# Mutating a helical minibinder against the chaperone FliS

FliS is a bacterial flagellar secretion chaperone that binds flagellin before its export. The site considered here was largely helical, with hydrophobic patches bordered by charged residues and loops. The binder was an 84-residue minibinder of four helices.

Target sequence: MVQTQASNIYHRTAIETAEPIQLIILCYDAAINDLKRAAELHERREMNEAYRKIRHAQDIITELLVDLDYERGGDIARSLNRLYNFILRQLIGINSREDTSIYDHLVRILSELRDGWEAIRLSPSQTPVKVGLLPRNWQASA

Starting binder: MSRRERRIRRARAEALRAIKSVIENDEEIIGEEPLRYLREFLRAGSGALADPRSREILERYFRRIAESLEEFADNEELREIIAP

Modelled complex:
């Protein structure tokens, strides 16, 4: 409980001063936590709650997937696309599995990727990262 | 700074707070404005992979995945993704 308050303060500060890579890492951390919780719930046969955690992780990974920048990321972005799709496919069938080791495997994949993004964030960047304020087609229907 | 620019900055900050709540508090991602900002941030973040050093770093972690998951290693699709 106390850890939750300290975690919220840290995350609020990171979001308000946001670097785009920090948001990716927050997404990874949330999805990893969801799958760890889902594994515990699955082992206890609390499948409704496990499903909600799995669903939340799927939504997060889907957003990571659909927002890949293929023009700037090239082959690595395409590899991430395939890896996210692989993870999402594993999650679809996970409720019917008796063996819960798949949760640990997916958590390890996501954790390694998360550490990769953290290493990128901590290295000197050669490429500026920009975030737009409004979409260009904001007024298209008006 | 103009009045319009101040309104845009405020709206962005509110959207980012909503995104944080969704990500951290097990909530559905809803609403067009917060979702649009989330997508712009994520796309910008993945754009960092334009830098060759960032690519080399991430490729190293792909290899770490391959080395650490031997029981996953017989999955042909995963091997092609992480160790082409």
């Amino acid at each position: 409980m106390v850890q939750t308050q300290a975690s919220n303060i840290y995350h609020r500060t990171a979001i308000e001063t946001a670097e785009p890579i920090q948001l990716i890492i927050l997404c990874y951390d949330a999805a990893i936590n969801d799958l760890k919780r889902a594994a515990e719930l699955h082992e206890r046969r609390e499948m409704n709650e496990a499903y909600r955690k799995i669903r939340h992780a799927q939504d997060i990974i889907t957003e990571l997937l659909v927002d890949l920048d293929y023009e700037r990321g090239g082959d690595i972005a395409r590899s991430l696309n395939r890896l996210y799709n692989f993870i999402l496919r594993q999650l679809i069938g996970i409720n019917s599995r008796e063996d819960t080791s798949i949760y640990d495997h997916l958590v390890r994949i996501l954790s390694e990727l998360r550490d990769g993004w953290e290493a990128i964030r901590l290295s000197p960047s050669q490429t500026p990262v920009k975030v737009g304020l409004l979409p260009r087609n904001w007024q298209a229907s008006a | 700074m103009s009045r319009r620019e101040r309104r845009i900055r405020r709206a962005r900050a509110e959207a980012l707070r909503a995104i944080k709540s969704v990500i951290e508090n097990d909530e559905e991602i809803i609403g067009e404005e917060p979702l649009r900002y989330l997508r712009e941030f994520l796309r910008a973040g993945s754009g960092a992979l334009a830098d060759p050093r960032s690519r080399e770093i991430l490729e190293r972690y792909f290899r770490r995945i391959a080395e650490s998951l031997e029981e996953f290693a017989d999955n042909e699709e995963l091997r092609e993704i992480i160790a082409p």

All structures and binding outcomes below were computed, not measured. Each design was made from the best one so far, termed the baseline, and compared with it. Mutations always refer to the binder.

## 1. E40V/L49Q/F72L

When the binder took on E40V/L49Q/F72L, its predicted engagement with the target was severely impaired, and the starting design remained the baseline. The variant could not be placed reliably on FliS. In binder helix 2, Glu40 had only grazed the target, whereas Leu49 had rested against target Ile76 and Trp117. The binder's loop residue Phe72 had met target Phe86, Ile102 and His105. A polar glutamine and a smaller leucine may both have weakened hydrophobic packing, but their effects could not be separated.

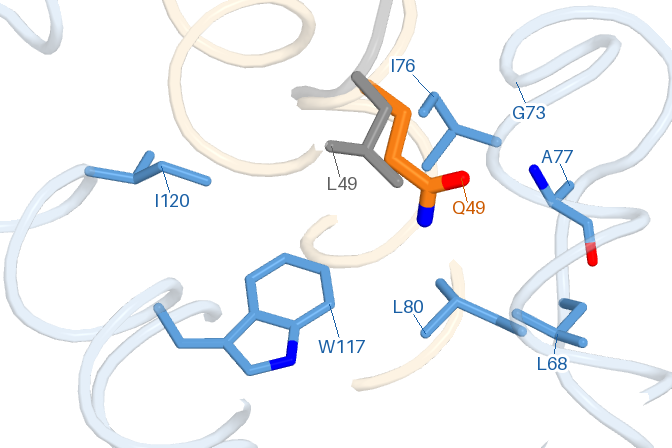
L49Q near target Ile76 and Trp117, with the old side chain in gray, the new one in orange and target residues in blue. These views use one predicted model apiece and draw its polar contacts as dashes; the text counts only contacts that most of the models share.

## 2. S46K/Y61N

The binder was changed by S46K/Y61N, with no net effect on predicted binding. In helix 2, Lys46 traded serine's hydrogen bond to the backbone of target Asp69 for bonds to the backbone of target Glu63, Leu64 and Val66. In helix 3, Asn61 gave up tyrosine's packing against target Glu112 and Asp115 but hydrogen-bonded to that glutamate. New polar contacts may have offset those lost.

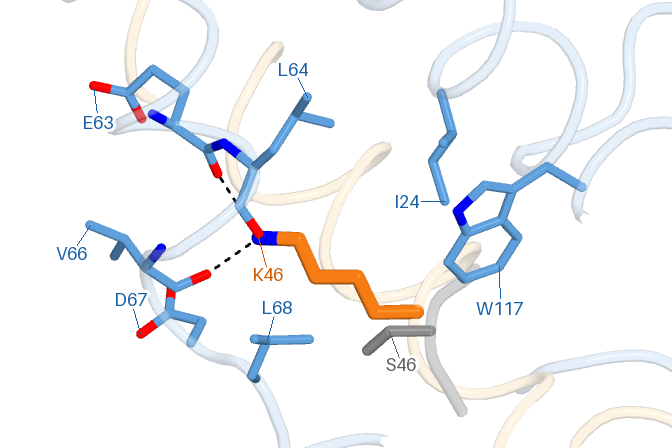
S46K near target Glu63, Leu64, Val66 and Leu68.

## 3. K20A/A50G/R53E

After K20A/A50G/R53E, the modelled interaction was undisturbed. Ala20, in helix 1, lost most of lysine's contact with target His11 and Ile15. Gly50 stopped packing against target Arg72 but kept their backbone hydrogen bond, which requires no side chain. In helix 3, where arginine had made little contact, Glu53 hydrogen-bonded to target Ser125.

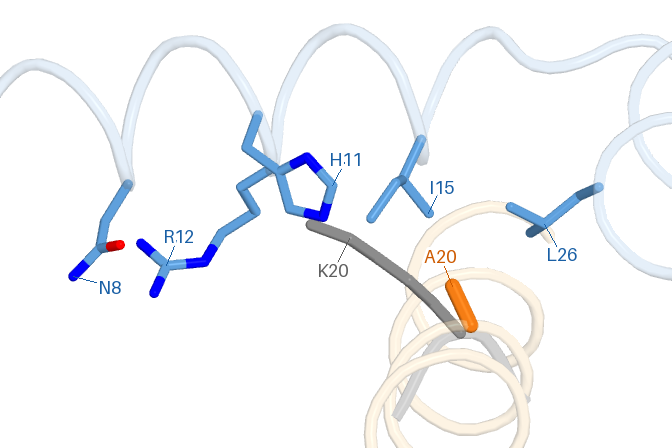
K20A near target His11 and Ile15.

## 4. R36D/S46N/I81A

R36D/S46N/I81A yielded a binder predicted to grip the target as firmly as the baseline. Position 36 had no stable contact with either charge. Asn46 stayed against target Leu68 and moved its hydrogen bond from the backbone of target Asp69 to that of Asp67. In helix 4, Ala81 retained target Arg82 but lost Leu83 and Phe86, suggesting that isoleucine's bulk was dispensable there.

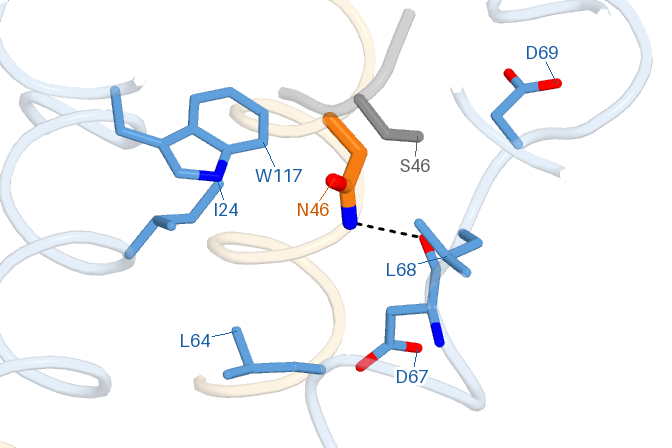
S46N near target Asp67, Leu68 and Asp69.

## 5. K20H/R55V/I65M

The predicted affinity conferred by K20H/R55V/I65M matched that of the baseline. His20 lost lysine's target contacts. In helix 3, Val55 still met target Ile76 but could not replace arginine's hydrogen bond to the backbone of target Arg72. The flexible Met65 kept isoleucine's partners, target Ile109, Glu112 and Leu113, and also reached Leu83, without net benefit.

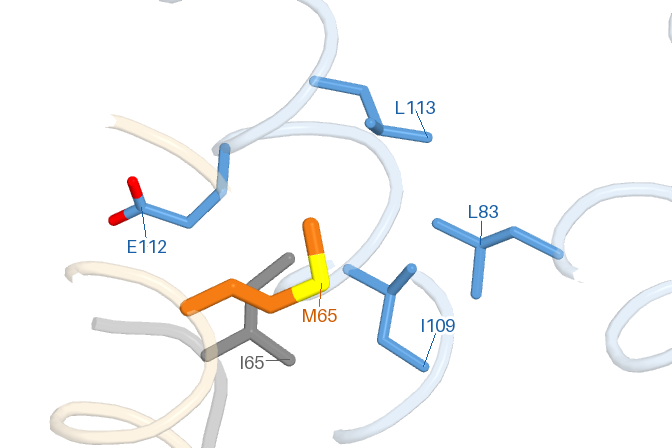
I65M among target Leu83, Ile109, Glu112 and Leu113.

## 6. D26H/G45K/L69Y

With D26H/G45K/L69Y, predicted binding came out far weaker than for the baseline, and no dependable bound arrangement emerged. The binder's loop residue Asp26 had formed a salt bridge with target Lys53, and Leu69 in helix 3 had lain against target Ile109. Gly45, in helix 2, had sat close to target Pro20, Ile21, Ile24 and Trp117. A long, charged lysine would plausibly fit poorly there, although either accompanying mutation could have contributed.

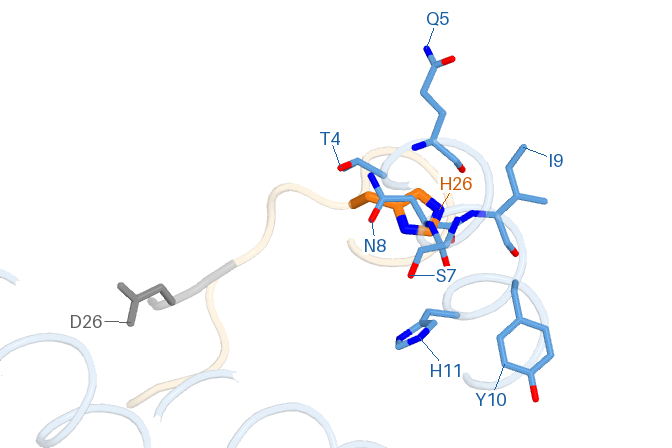
D26H, with the variant laid onto the earlier design's pose, near target Ser7, Asn8, Tyr10 and His11.

## 7. R17L/D26T

When the binder took on R17L/D26T, its predicted engagement was preserved. In helix 1, Leu17 replaced a salt bridge to target Glu16 with packing against target His11 and Ile15. Thr26 stayed against target His56 but, being uncharged, lost the bridge to Lys53. Neither ion pair therefore appeared essential.

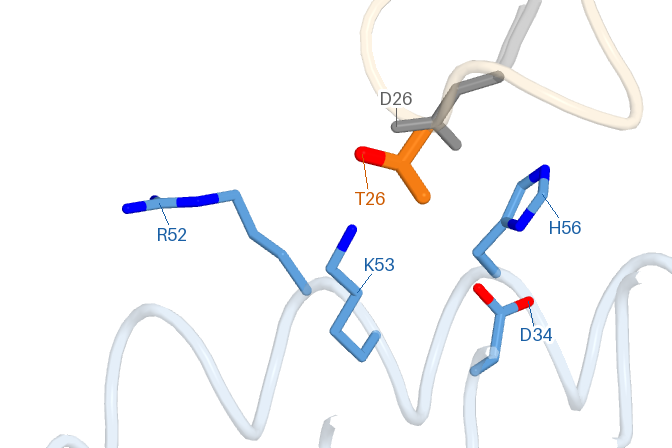
D26T near target Lys53 and His56.

## 8. R12Q/V22Y/S54G

The binder was changed by R12Q/V22Y/S54G, which enhanced predicted binding and gave a new baseline. In helix 1, Gln12 lay against target Leu134, whereas arginine had only brushed Leu133. Tyr22 hydrogen-bonded through its backbone to target His56, which valine had scarcely reached. Gly54, in helix 3, lost most of serine's contact with target Ile120. Since the new bond did not involve the tyrosine ring, a small shift in how the helices sat may have mattered.

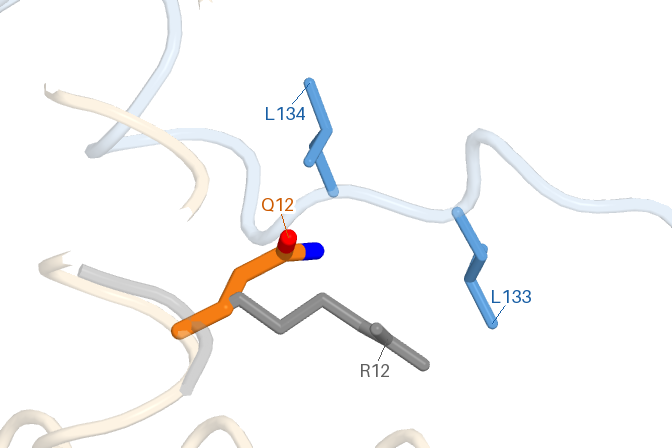
R12Q near target Leu133 and Leu134.

## 9. I19L/E24S/L35I

Due to I19L/E24S/L35I, the modelled interaction was undermined. Leu19, in helix 1, gained packing against target Leu23 and Leu26. Ser24 lost a faint contact with target Leu26 and His56, as did Ile35 with target Glu63. Binder Ile23 also left target Cys27, so the added packing may have come at a neighbour's expense.

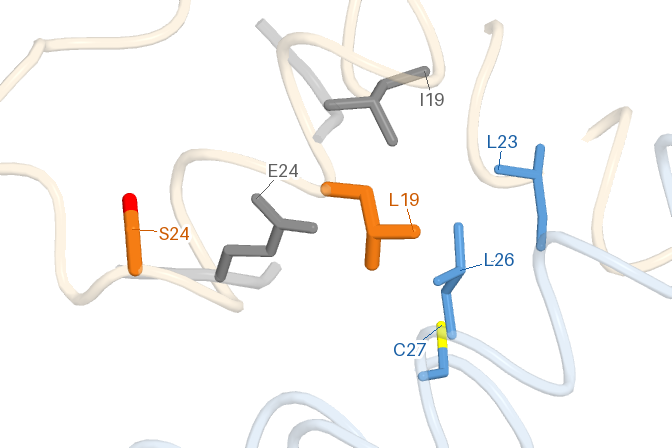
I19L and E24S near target Leu23, Leu26 and Cys27.

## 10. R7F/F41E

R7F/F41E yielded a binder expected to hold the target about as firmly as the baseline. Position 7 made no lasting contact before or after. In helix 2, Glu41 kept phenylalanine's contact with target Leu23 but lost Ala18 and Pro20. A new salt bridge between binder Glu27 and target Arg52 may have compensated for placing a charge beside this nonpolar patch.

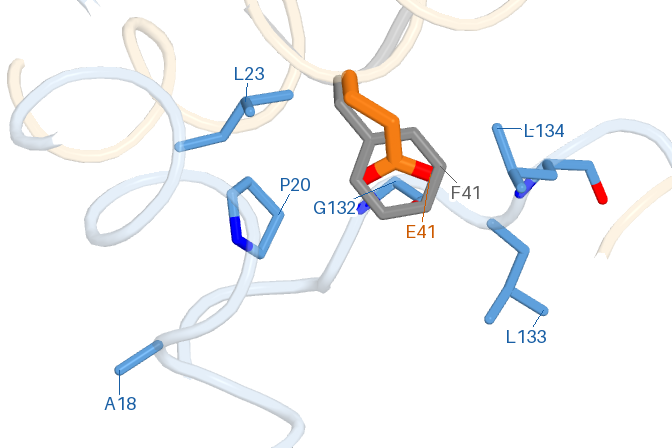
F41E near target Ala18, Pro20 and Leu23.

## 11. R7F/S68T

The predicted affinity conferred by R7F/S68T trailed that of the baseline. Phe7 again made no stable contact. In helix 3, the backbone of Ser68 had hydrogen-bonded to target Arg108, which Thr68 only skimmed, and binder Asp26 lost its salt bridge to target Lys53. Because R7F had been tolerated in design 10, threonine was the likelier cause, perhaps because its branched side chain suits a helix poorly.

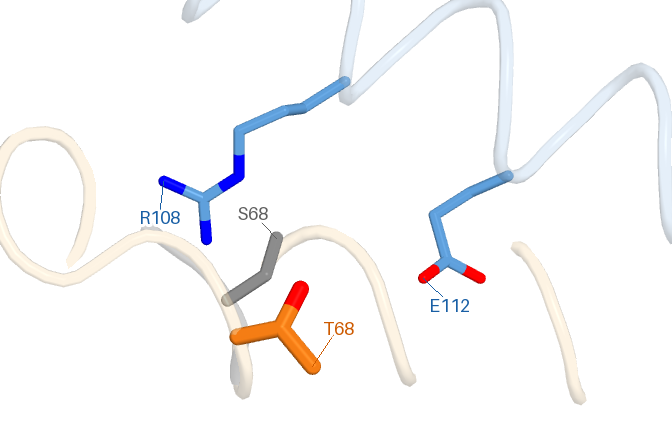
S68T near target Arg108 and Glu112.

## 12. R17S/E77L

With R17S/E77L, modelled binding came out about equal to the baseline. Arg17 had lost its target contact by this stage, and serine added none. In helix 4, Leu77 gave up glutamate's packing against target Phe86 and its salt bridge to Arg89, suggesting that these peripheral contacts contributed little.

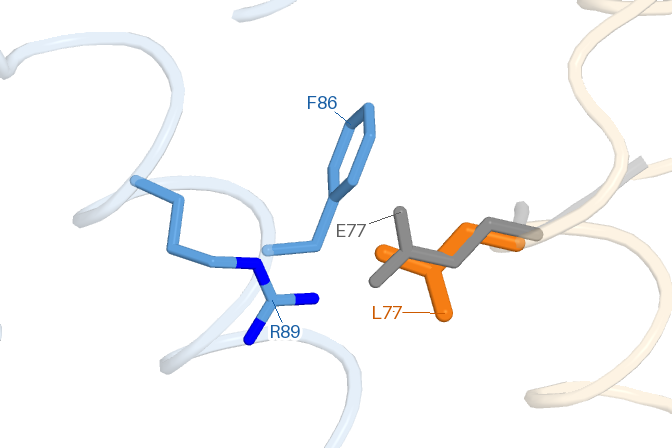
E77L near target Phe86 and Arg89.

## 13. Y37L/G45F

When the binder took on Y37L/G45F, its predicted engagement was greatly impaired. Both helix 2 residues nevertheless gained contacts. Leu37 reached target Pro135 and Trp138, where tyrosine had no stable partner in the baseline, and Phe45 pressed against target Ile21, Ile24 and Trp117, which glycine had merely approached. However, binder Leu42, Ala44 and Ala48 lost target Leu23, Pro20 and Ile21, respectively. The ring may have wedged the helix away. Together with design 6, this suggested little room at position 45, whether for charged or hydrophobic bulk.

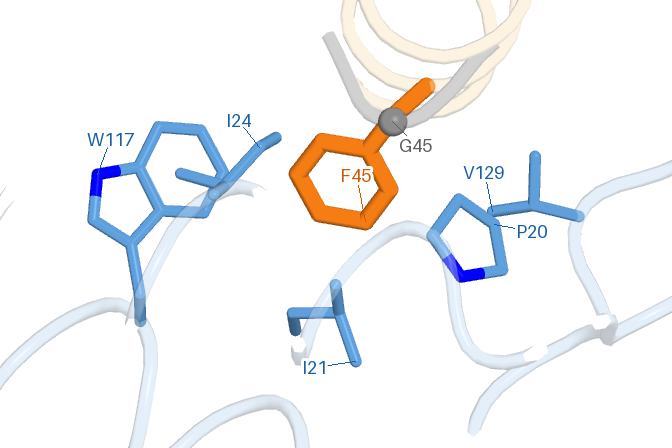
G45F among target Pro20, Ile21, Ile24 and Trp117.

## 14. Q12N/L35M

The binder was changed by Q12N/L35M, and no net effect on binding was predicted. The shorter Asn12 no longer reached target Leu134, while Met35, like leucine, only brushed target Glu63. Glutamine's contact thus seemed unlikely to explain the gain in design 8.

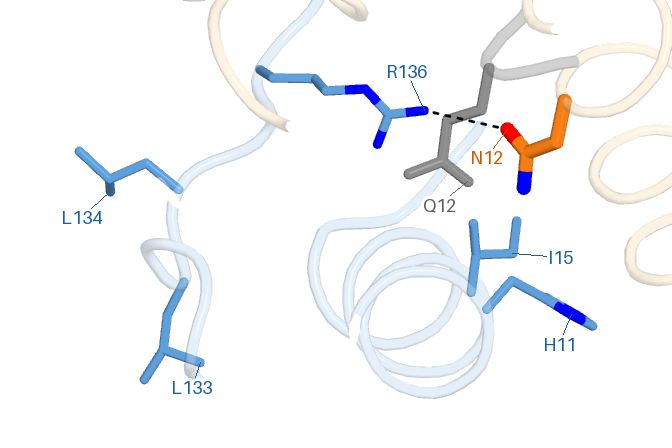
Q12N near target Leu133 and Leu134.

## 15. L16Q/L58M/I65V

L16Q/L58M/I65V left the modelled interaction essentially as strong as before. In helix 1, Gln16 exchanged target Ala18 for Pro135, Trp138 and a hydrogen bond to the backbone of Asn137. In helix 3, Met58 kept target Ile76 and Gly116 and traded Leu80 for Trp117 and Ile120. Val65 retained all of isoleucine's partners. Both helix 3 positions appeared to accept varied nonpolar side chains.

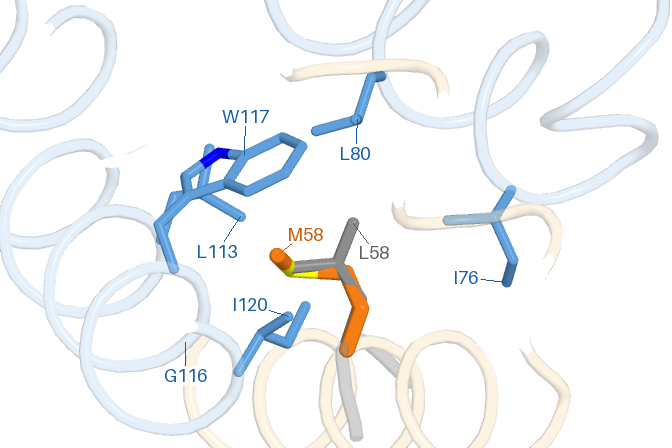
L58M among target Ile76, Leu80, Gly116, Trp117 and Ile120.

## 16. Y22V/G54S

Y22V/G54S yielded a binder predicted to grip the target less firmly than the baseline. Val22 lost the backbone hydrogen bond to target His56, while Ser54 regained packing against target Ile120. This reversed design 8 except for Gln12, indicating that Tyr22, Gly54 or their combination had been important to that gain.

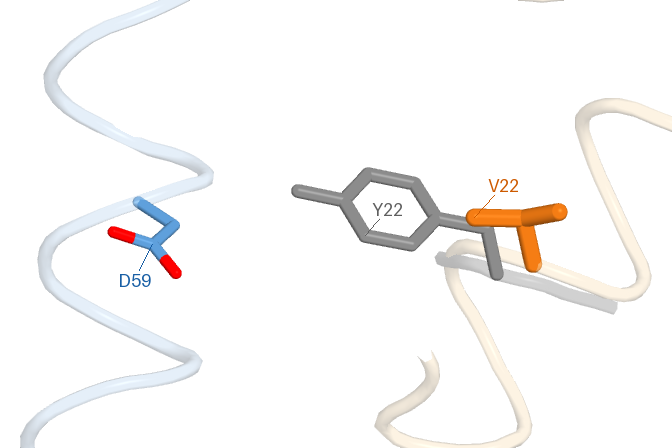
Y22V near target Asp59.

## 17. I57S/L58H

The predicted affinity conferred by I57S/L58H fell far below that of the baseline. In helix 3, Ser57 kept only slight contact with target Ala119 and Ile120, against which isoleucine had rested. His58 met target Ile76, Trp117 and Ile120 but left Leu80 and Gly116. Since methionine had been tolerated with similar partners, the loss probably reflected polarity on this hydrophobic surface, the missing bulk at position 57, or both.

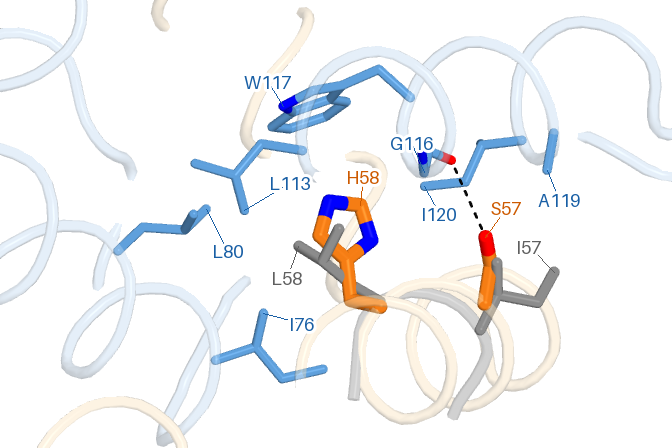
I57S and L58H near target Ile76, Trp117, Ala119 and Ile120.

## 18. A13F/L38A/N75D

With A13F/L38A/N75D, computed binding came out much weaker than for the baseline. Position 13 had no stable target contact with either side chain, and Asp75, in a loop, met target Phe86 as asparagine had. In helix 2, Ala38 lost leucine's contact with target Leu23, and nearby binder Leu42 lost target Glu63 and Leu64. Truncating Leu38 may have loosened this helix, although the mutation was not tested alone.

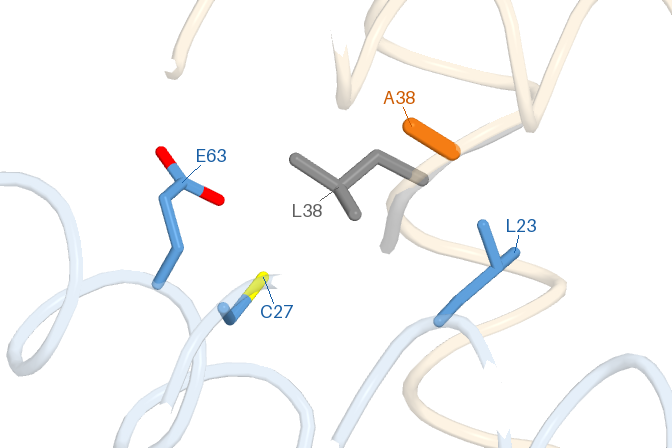
L38A near target Leu23, Cys27 and Glu63.

## 19. I23L/L58M

When the binder took on I23L/L58M, its predicted engagement was enhanced, and this design became the baseline. In helix 1, Leu23 lost isoleucine's backbone hydrogen bond to target His56 but kept target Leu26 and Cys27 and added Ala30 and Ile60. Met58 again traded target Leu80 for Trp117 and Ile120. Elsewhere, binder Tyr22 settled against target His56, and binder Glu27 paired with target Arg52. As L58M had brought no net gain in design 15, leucine's better fit to its hydrophobic pocket was a plausible explanation, though neither mutation was isolated.

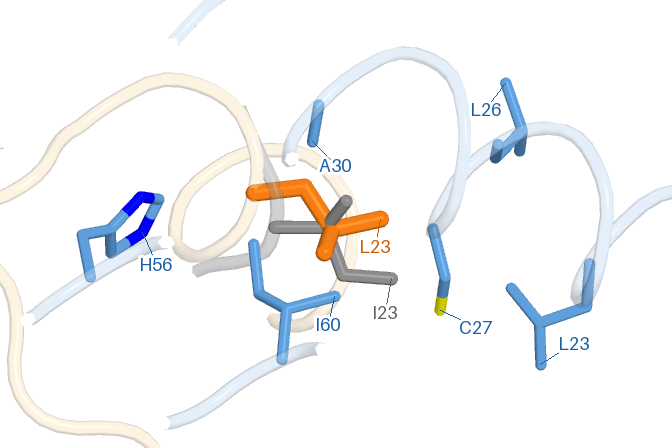
I23L among target Leu26, Cys27, Ala30 and Ile60.

## What the predictions favor against FliS

Design 19 was the best overall. It carried R12Q/V22Y/I23L/S54G/L58M, had a confidently modelled interface and was predicted to bind far better than the starting design.

Final binder: MSRRERRIRRAQAEALRAIKSYLENDEEIIGEEPLRYLREFLRAGSGALADPRGREIMERYFRRIAESLEEFADNEELREIIAP

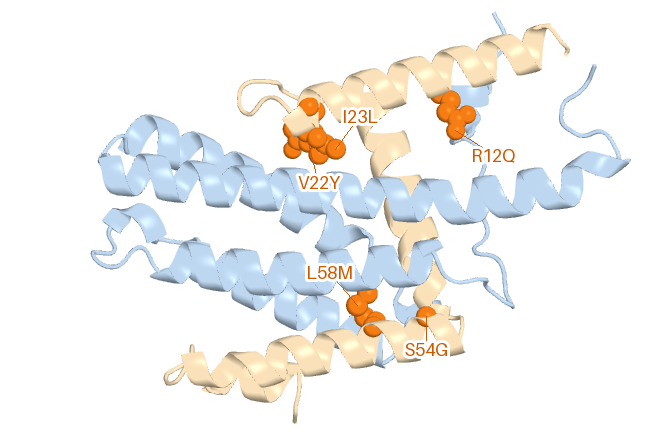
The whole final complex, with the target in pale blue, the binder in pale orange and side chains that differ from the start as orange spheres.

The predictions favored well-fitted nonpolar side chains across several patches. Binder Leu23 lay against target Leu26, Cys27, Ala30 and Ile60, with Tyr22 beside target His56 and best retained together with Gly54. In helix 2, Leu38 and Leu42 covered the region of target Leu23, Ile24 and Leu64, and Leu49 met target Ile76 and Trp117. In helix 3, Ile57 and leucine or methionine at position 58 covered the patch around target Ile76 and Ile120. Binder Phe62 and an aliphatic residue at position 65 continued this surface toward target Ile109 and Leu113.

Peripheral salt bridges from binder positions 17, 26 and 77 appeared replaceable, and position 46 accepted several polar residues. Although mutations were always tested in combination, the predictions argued against bulk in place of Gly45, polar residues at positions 49, 57 and 58, and truncation of Leu38, and more tentatively against threonine at position 68. Added contacts seemed to help only when neighbouring residues could stay seated on the target.